Researcher: The binder covers a helix on the target, an acetyltransferase from Actinomycetes, along with neighbouring loops and strands. It is a minibinder of 64 residues.

The target sequence is MSTDPTTVLTTGRLAVRRWRAGDRERAFDLYSRTEVTRWLGRSRTLEQLVEADALIERFRTRSADPRYGVWAVERRDTGVVAGSVLLVPIPDGGGEVEVGWHFHPDSWGHGFATEAARAAAAKGFADGLAEIYAVTHPDNHASQAVCRRLGMTALGRTDRWYGTELAAFRLAAPR

The starting binder is YSGGAAMISDEQWDAFRKLARYPDDVLDPDLPPDPEARRKLKLLLRYFSRDEIRRIYEIVKAAL

A model of the two together, with the target as the first chain:
């Protein structure tokens, strides 16, 4: 197996890496689906392939600082990109860092979101973060379940971030 | 809800598409900007660097 210089971290089943220009068709397939974008704030589904190129450029810019990123999650067994995992500063916040995930429906039901998010959190703590957050739509019960599997503490509903009321979760770095 | 930190919002997409149709280079400091183009650029500059805006703008413009 060749070492890919874009690889950020690996797990038993996943390689987490920077998005690449060549991922454009899979990125379009992922983000043109309402079942994916309905939970992503004011995002709309992509309508043209070129919009995936622009989105990948955004992801790559968000991944320029090695502490943070929006990363492609590739299955090690198939080479197929299953989704995104992210660790990014929350915009307009007080320095809080969010962990998040967006997975393709064909990759649901395998525990990939939990596996990727646990690894991203561990990276953040190893890089010096004292804590991380997840914020999710209150009706997104699947993502809240992932937060609980990660051992995150529920903070309840808050309007602290993104200008809307969300379900918030927090995970402190291990001792 | 991480889409807000990582994604491009509807409003930001609209701004990129509108700027991409503008006949002049909207990032050229020597051009007097159209007021609407100036407002869209200000919206993007809150969340994107000028280098990011140019890279994405050129992608969107090439698709027109």

What is that surface like?

Modeller: The target helix mixes nonpolar Val50, Ala54 and Leu55 with charged Glu51, Asp53, Glu57 and Arg58, and the binder's second and fourth helices lie against it. A nearby target loop presents Arg42 and Arg44, while the binder's N-terminal segment reaches across to the target's Tyr31, Val135 and Tyr162. All structures here are computed rather than measured, as is every verdict on whether a change strengthens, weakens or maintains binding. Each variant is made from, and compared with, the incumbent, the best design so far.

Researcher: What happens with Asp10 to Glu in the binder's second helix, plus Val60 to Phe in its fourth?

Modeller: The variant is predicted to bind more tightly and becomes the incumbent, carrying both changes forward. Val60 has no steady contact, whereas Phe60 reaches the target's Val50, Glu51 and Ala54, although binder Ile59 loses Ala54. Glu10 keeps the salt bridge to target Arg44 but gives up a backbone hydrogen bond with Arg42. Burying the new ring plausibly helps, but the two changes share the credit.

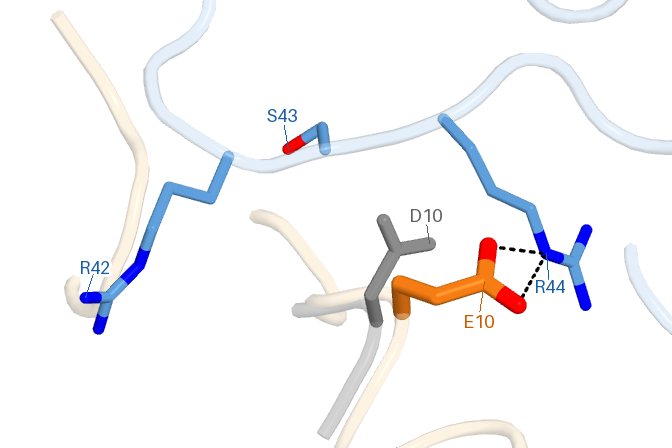
Asp10 to Glu, with the old side chain gray, the new one orange, and target Arg42, Ser43 and Arg44 blue. Throughout, dashed lines are the polar contacts of just the one model drawn; the text follows the consensus of the predictions, so the two can differ.

Researcher: And Met7 to Phe, in the loop after the first helix?

Modeller: It ranks lower. Methionine nestles among the target's Tyr31, Leu40, Ser43, Leu55 and Phe59, and phenylalanine loses Leu40 and Phe59. A flexible chain probably fits this largely nonpolar pocket better than a rigid ring does.

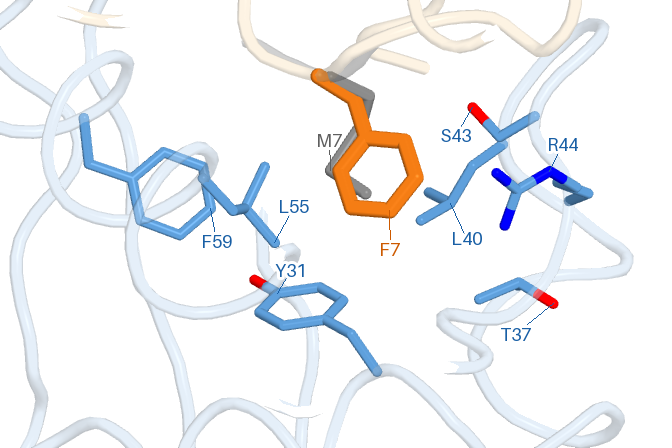
Met7 to Phe, among target residues including Tyr31, Leu40, Leu55 and Phe59.

Researcher: What about its loop neighbour, Ile8 to Tyr?

Modeller: Computed binding goes down sharply. Isoleucine rests on target Leu55; tyrosine instead lies against Ala54 and Arg58 and hydrogen-bonds to the Ala54 backbone. Binder Met7 also loses target Phe59, suggesting that the larger residue disturbs the loop's seating by more than a hydrogen bond can repay.

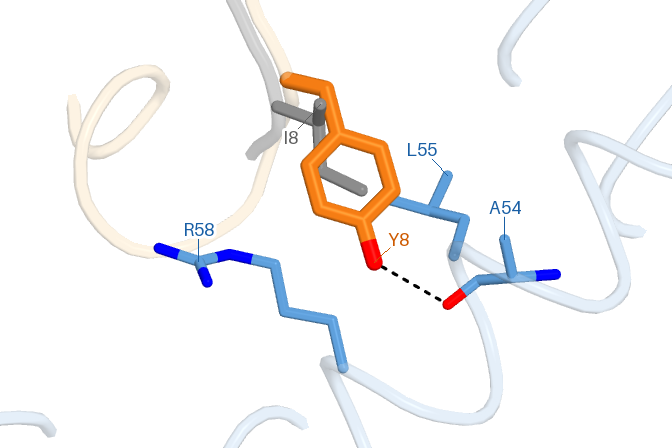
Ile8 to Tyr, beside target Ala54, Leu55 and Arg58.

Researcher: How does Ile59 to Asn fare, in the fourth helix?

Modeller: The modelled interaction gets much weaker. Isoleucine lies against the target's Asp53 and Glu57, while asparagine only grazes Val50 and Asp53. Target Ala54 also trades binder Phe60 for Ile8 and Ile56. Even acidic residues have carbon atoms to pack against, and a small polar amide probably covers them poorly.

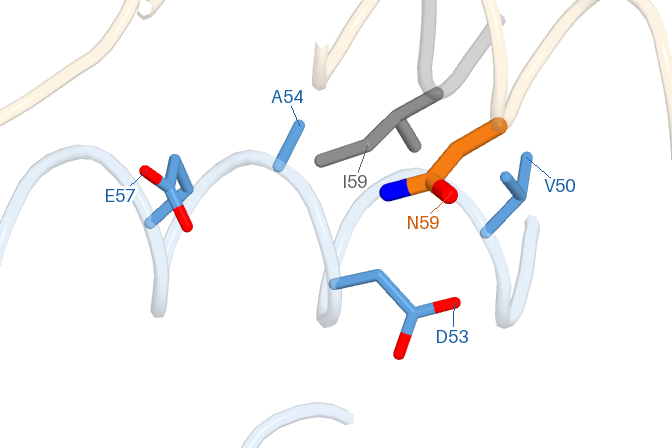
Ile59 to Asn, with target Val50, Asp53, Ala54 and Glu57.

Researcher: Suppose Arg17 to Leu, in the second helix, comes with Phe60 to Tyr.

Modeller: That ranks far lower, and the binder cannot be placed reliably, so its new contacts are unknown. Leucine cannot make arginine's salt bridge to target Glu51, and tyrosine adds a hydroxyl to a ring that sits on Val50, Glu51 and Ala54 in the incumbent. Either could be costly.

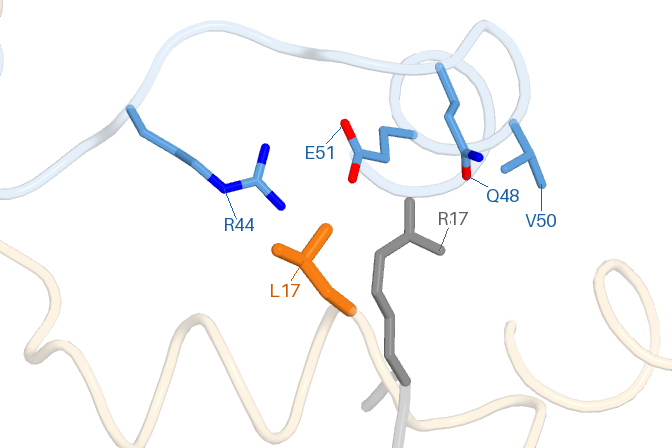
Arg17 to Leu, with the variant laid onto the earlier design's pose near target Arg44, Gln48, Val50 and Glu51.

Researcher: What of Gly3 to Ile in the first helix, with Tyr47 to Asp in the third?

Modeller: The pair is predicted to bind much more weakly. Tyr47 touches target Pro91 and hydrogen-bonds to Asp92. Aspartate loses both and puts a negative charge near Asp92, though backbone hydrogen bonding now includes Arg62 as well as Arg58. Binder position 3 swaps a faint contact with target Leu40 for one with Tyr162, while binder Tyr1 loses Val135 and Thr164 packing and Ser2 loses its bond to His102. Repulsion, a displaced N-terminus, or both could be responsible.

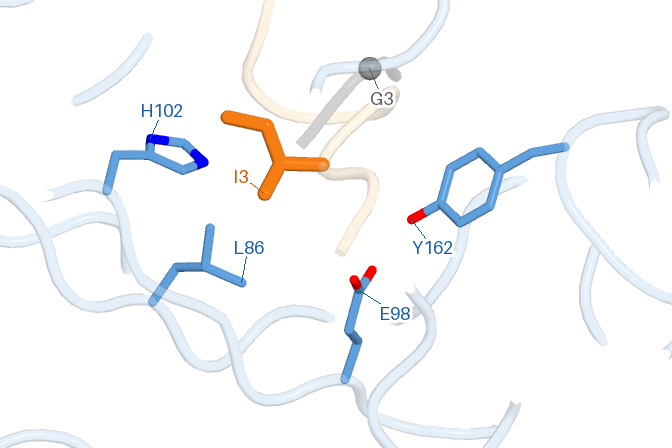
Gly3 to Ile, with the old binder laid onto the new pose beside target Leu86, Glu98, His102 and Tyr162.

Researcher: And Trp13 to Met, in the second helix?

Modeller: Computed binding goes up, so Met13 joins Glu10 and Phe60 in the incumbent. Tryptophan touches the target's Arg44, Leu46, Glu51 and Ala54, and methionine keeps only Glu51. However, binder Ile8 gains target Ala54, Ser9 settles against Arg42, and Glu10 recovers the backbone hydrogen bond with Arg42. The slimmer side chain may let its neighbours sit closer.

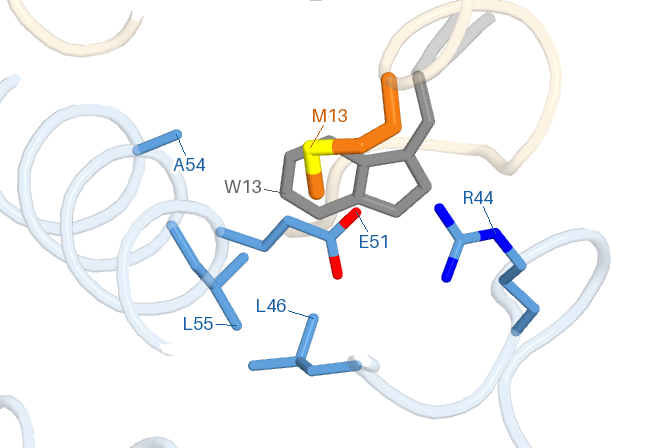
Trp13 to Met, with target Arg44, Leu46, Glu51, Ala54 and Leu55.

Researcher: On that background, what does Met7 to Phe do alongside Arg21 to Glu in the second helix?

Modeller: The modelled interaction gets weaker. Here the ring keeps the target's Leu40 and Phe59, exchanges His102 for Ser43, and the residue adds a backbone hydrogen bond to Arg58. Binder position 21 has no lasting contact either way, though binder Asp14 gains a salt bridge to target Arg44. The contacts do not readily explain the drop, but it agrees with phenylalanine's result alone.

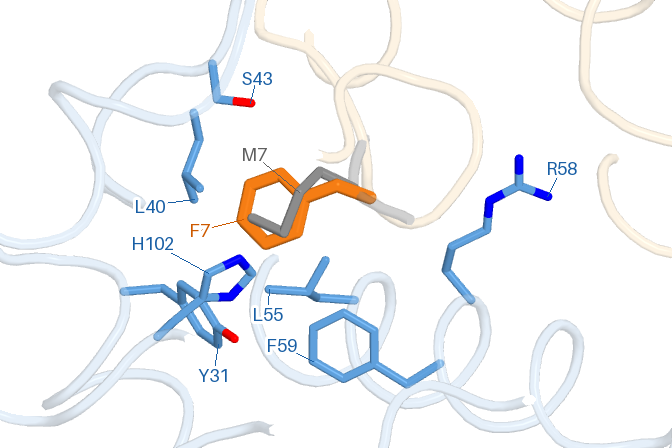
Met7 to Phe, with target residues including Tyr31, Leu40, Arg58, Phe59 and His102.

Researcher: How about Tyr1 to Val at the N-terminus, together with Met7 to Tyr?

Modeller: This variant ranks lower. Valine keeps the backbone pairing with target Val135, but packs against Trp101 in place of Gly41, Val135, Tyr162 and Leu166. Binder Tyr7 loses target Phe59 and His102 while gaining hydrogen bonds to Arg44 and Arg58. Binder Ser2 gains hydrogen bonds too, and Ser9 leaves target Arg42. Lost packing may outweigh the polar gains, though neither change is isolated.

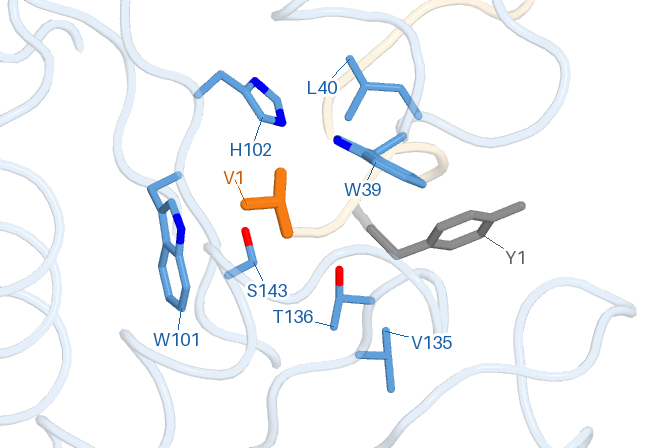
Tyr1 to Val, near target residues including Trp39, Trp101, His102 and Val135.

Researcher: What follows from Arg17 to Tyr, plus Phe48 to Gln in the loop before the fourth helix?

Modeller: Predicted binding falls steeply, with no trustworthy placement of the binder. The changes remove both the charge that pairs with target Glu51 and the ring that leans on Arg58. Either loss could matter, and their shares cannot be separated.

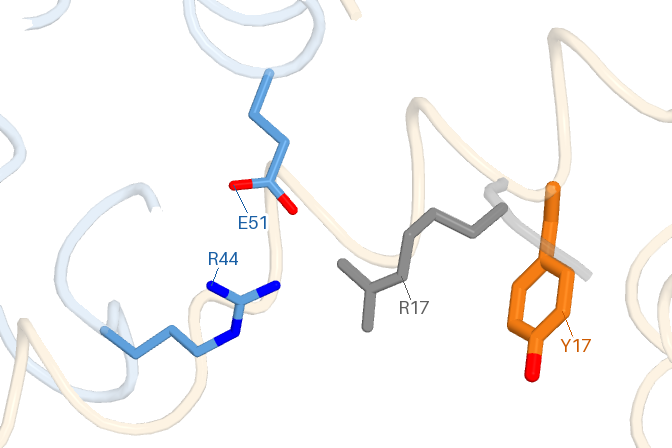
Arg17 to Tyr, with the variant laid onto the earlier design's pose beside target Arg44 and Glu51.

Researcher: And Ser9 to Thr, just before the second helix?

Modeller: It ranks about level, so the incumbent keeps serine. Both residues rest against target Arg42, and the extra methyl group seems tolerated. Binder Tyr47 gains a hydrogen bond to target Asp92 without evident benefit.

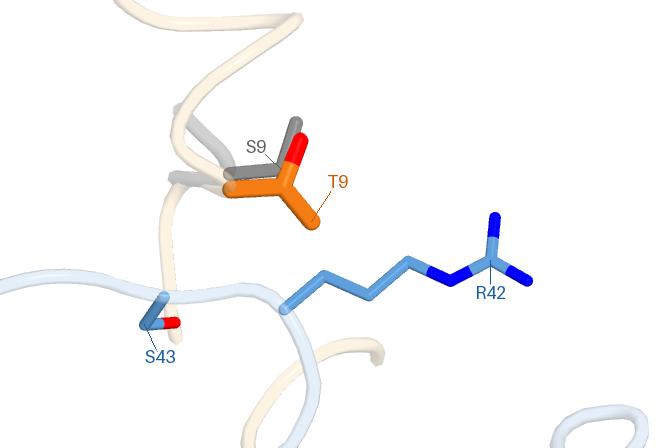
Ser9 to Thr, next to target Arg42 and Ser43.

Researcher: What does Arg55 to Glu do in the fourth helix?

Modeller: It is predicted to bind more weakly. Arginine forms a salt bridge with target Glu57 and a hydrogen bond with Thr61. Glutamate still touches Glu57 but makes neither bond, and turning attraction into repulsion is the likely cost.

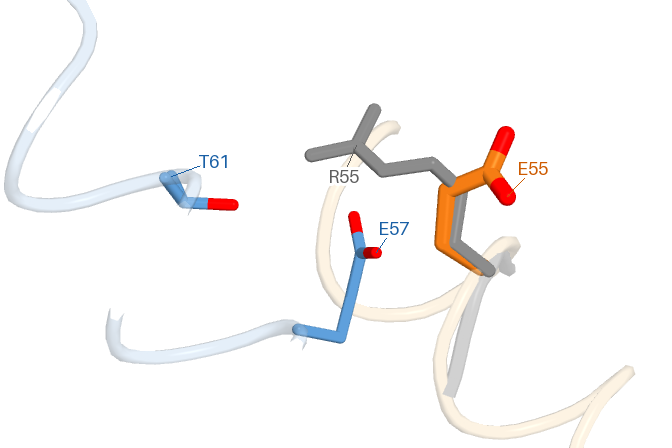
Arg55 to Glu, facing target Glu57 and Thr61.

Researcher: And Phe48 to Tyr?

Modeller: Computed binding is essentially unchanged, and phenylalanine stays. Either ring lies against target Arg58. Aromatic faces pair well with arginine, and the hydroxyl apparently adds little.

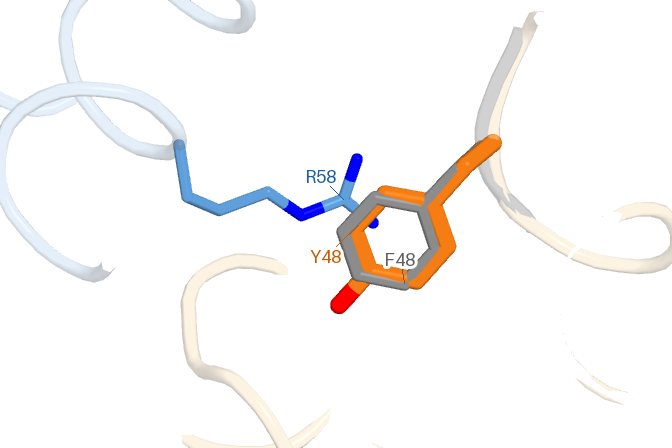
Phe48 to Tyr, beside target Arg58.

Researcher: How does Phe60 to Gln compare?

Modeller: It ranks much lower. The ring's packing against the target's Val50, Glu51 and Ala54 dwindles to glancing contact with Val50 and Ala54. New contacts from binder Tyr1 to target Thr136 and from Ser2 to Glu98 do not compensate. This single change suggests that the patch prefers a large nonpolar cover.

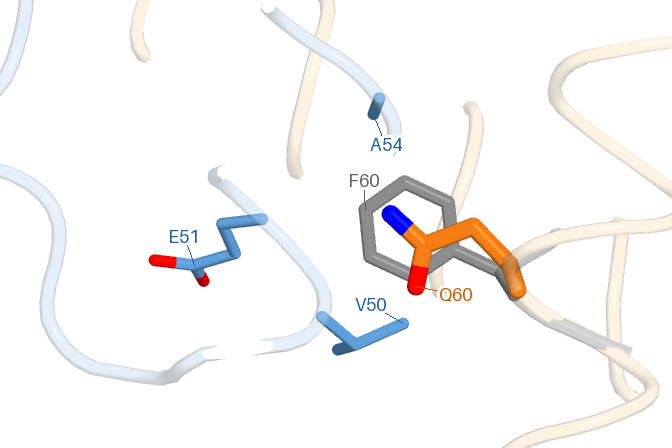
Phe60 to Gln, with target Val50, Glu51 and Ala54.

Researcher: What about Ala6 to Met in the first helix, combined with Ile59 to Val?

Modeller: The modelled interaction weakens. Alanine brushes the target's Leu55, Arg58, Phe59, Val70 and Leu86, whereas methionine presses on Val70. Valine keeps isoleucine's partners, Asp53 and Glu57. Elsewhere, binder Ser9 and Glu10 lose target Arg42, and Ala5 loses its bond to Arg62, while binder Met7 bonds to target Arg58 and Glu52 pairs with Arg62. Methionine's bulk may shift the N-terminal segment, or valine may cover less surface.

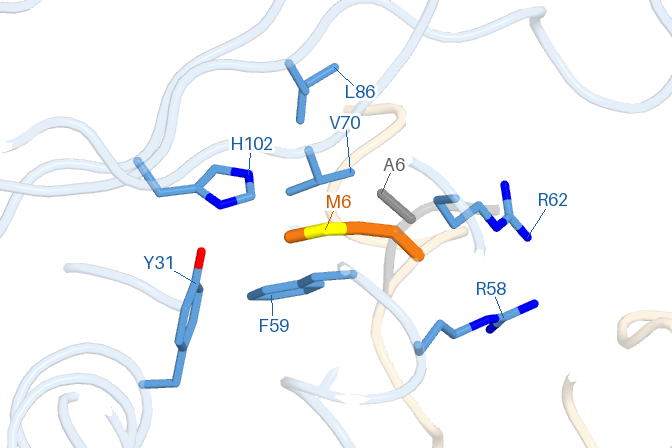
Ala6 to Met, among target residues including Phe59, Arg62, Val70 and Leu86.

Researcher: Take Ile56 to His with Phe60 to Asn, both in the fourth helix.

Modeller: That is predicted to bind far more weakly, and no dependable arrangement emerges. In the incumbent, Ile56 rests on target Glu57 and Phe60 covers the patch around Val50. Making both more polar probably spoils this helix face, in line with the glutamine result at position 60, though histidine's part is unknown.

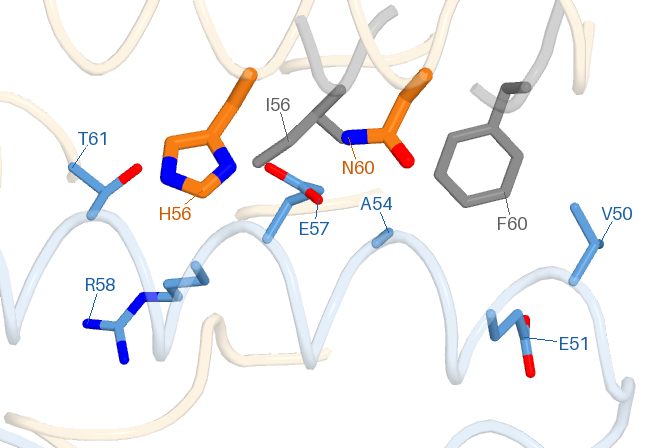
Phe60 to Asn and Ile56 to His, with target residues including Val50, Ala54, Glu57 and Arg58.

Researcher: And Gly4 to Ser, in the first helix?

Modeller: The modelled interaction holds about steady, so glycine remains. It only skims target Tyr162, and serine adds equally faint contact with Arg58 and Pro91. The hydrogen bond from binder Tyr47 to target Asp92 appears again, with no clear gain.

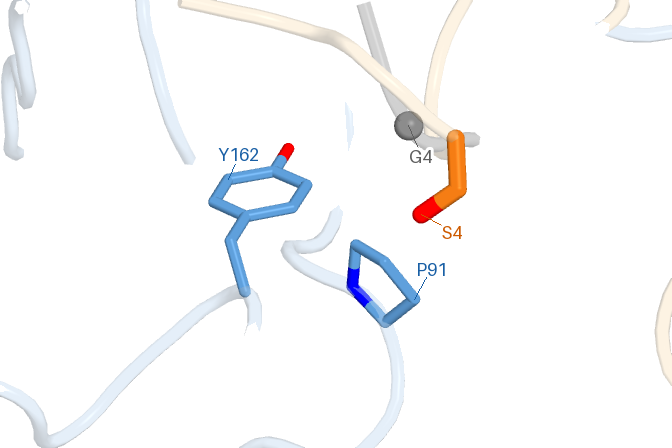
Gly4 to Ser, near target Pro91 and Tyr162.

Researcher: What happens with Ile59 to Phe?

Modeller: Computed binding goes down. Phenylalanine keeps target Asp53 but loses Glu57. Taken with the asparagine and valine variants, this suggests that shape matters here as well as nonpolar character.

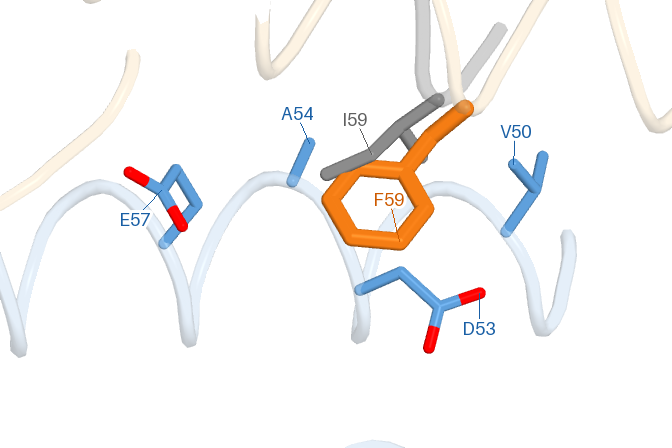
Ile59 to Phe, alongside target Val50, Asp53, Ala54 and Glu57.

Researcher: Which design comes out best overall?

Modeller: The one carrying Asp10 to Glu, Trp13 to Met and Val60 to Phe. It ranks far higher than the start, and its interface is predicted with confidence.

Its sequence is YSGGAAMISEEQMDAFRKLARYPDDVLDPDLPPDPEARRKLKLLLRYFSRDEIRRIYEIFKAAL

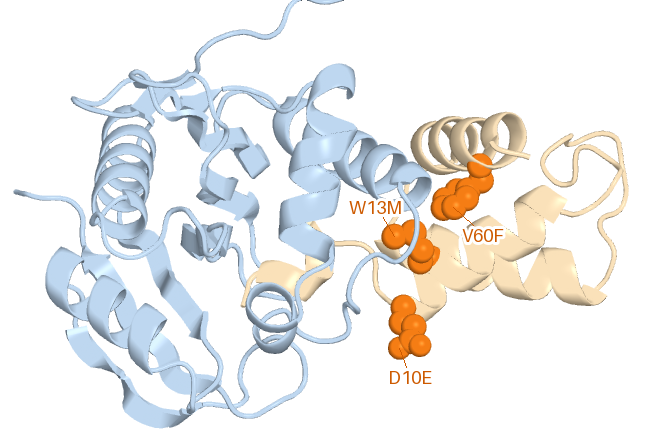
The whole final complex, with the target pale blue, the binder pale orange, and the changed side chains Glu10, Met13 and Phe60 as orange spheres.

Researcher: So what does this target want from a binder?

Modeller: The predictions favor a well-fitted nonpolar face on the binder's fourth helix, with Phe60 over the target's Val50, Glu51 and Ala54, and Ile59 and Ile56 against Glu57. Complementary charges border it: binder Arg55 pairs with target Glu57, Arg17 with Glu51, and Glu52 with Arg58, although only Arg55 is tested alone. Binder position 48 accepts either phenylalanine or tyrosine against target Arg58.

Toward the binder's N-terminus, they favor flexible Met7 in the pocket by target Tyr31 and Leu55, aliphatic Ile8 beside it, and methionine over tryptophan at position 13. Tyr1 and Tyr47 look worth keeping, on the evidence of paired changes only, while positions 4 and 9 tolerate small additions.

The things to avoid, by these predictions, are aromatic rings at binder positions 7, 8 and 59, polar amides at 59 and 60, and acidic side chains facing the target's Glu57 or, less certainly, Asp92.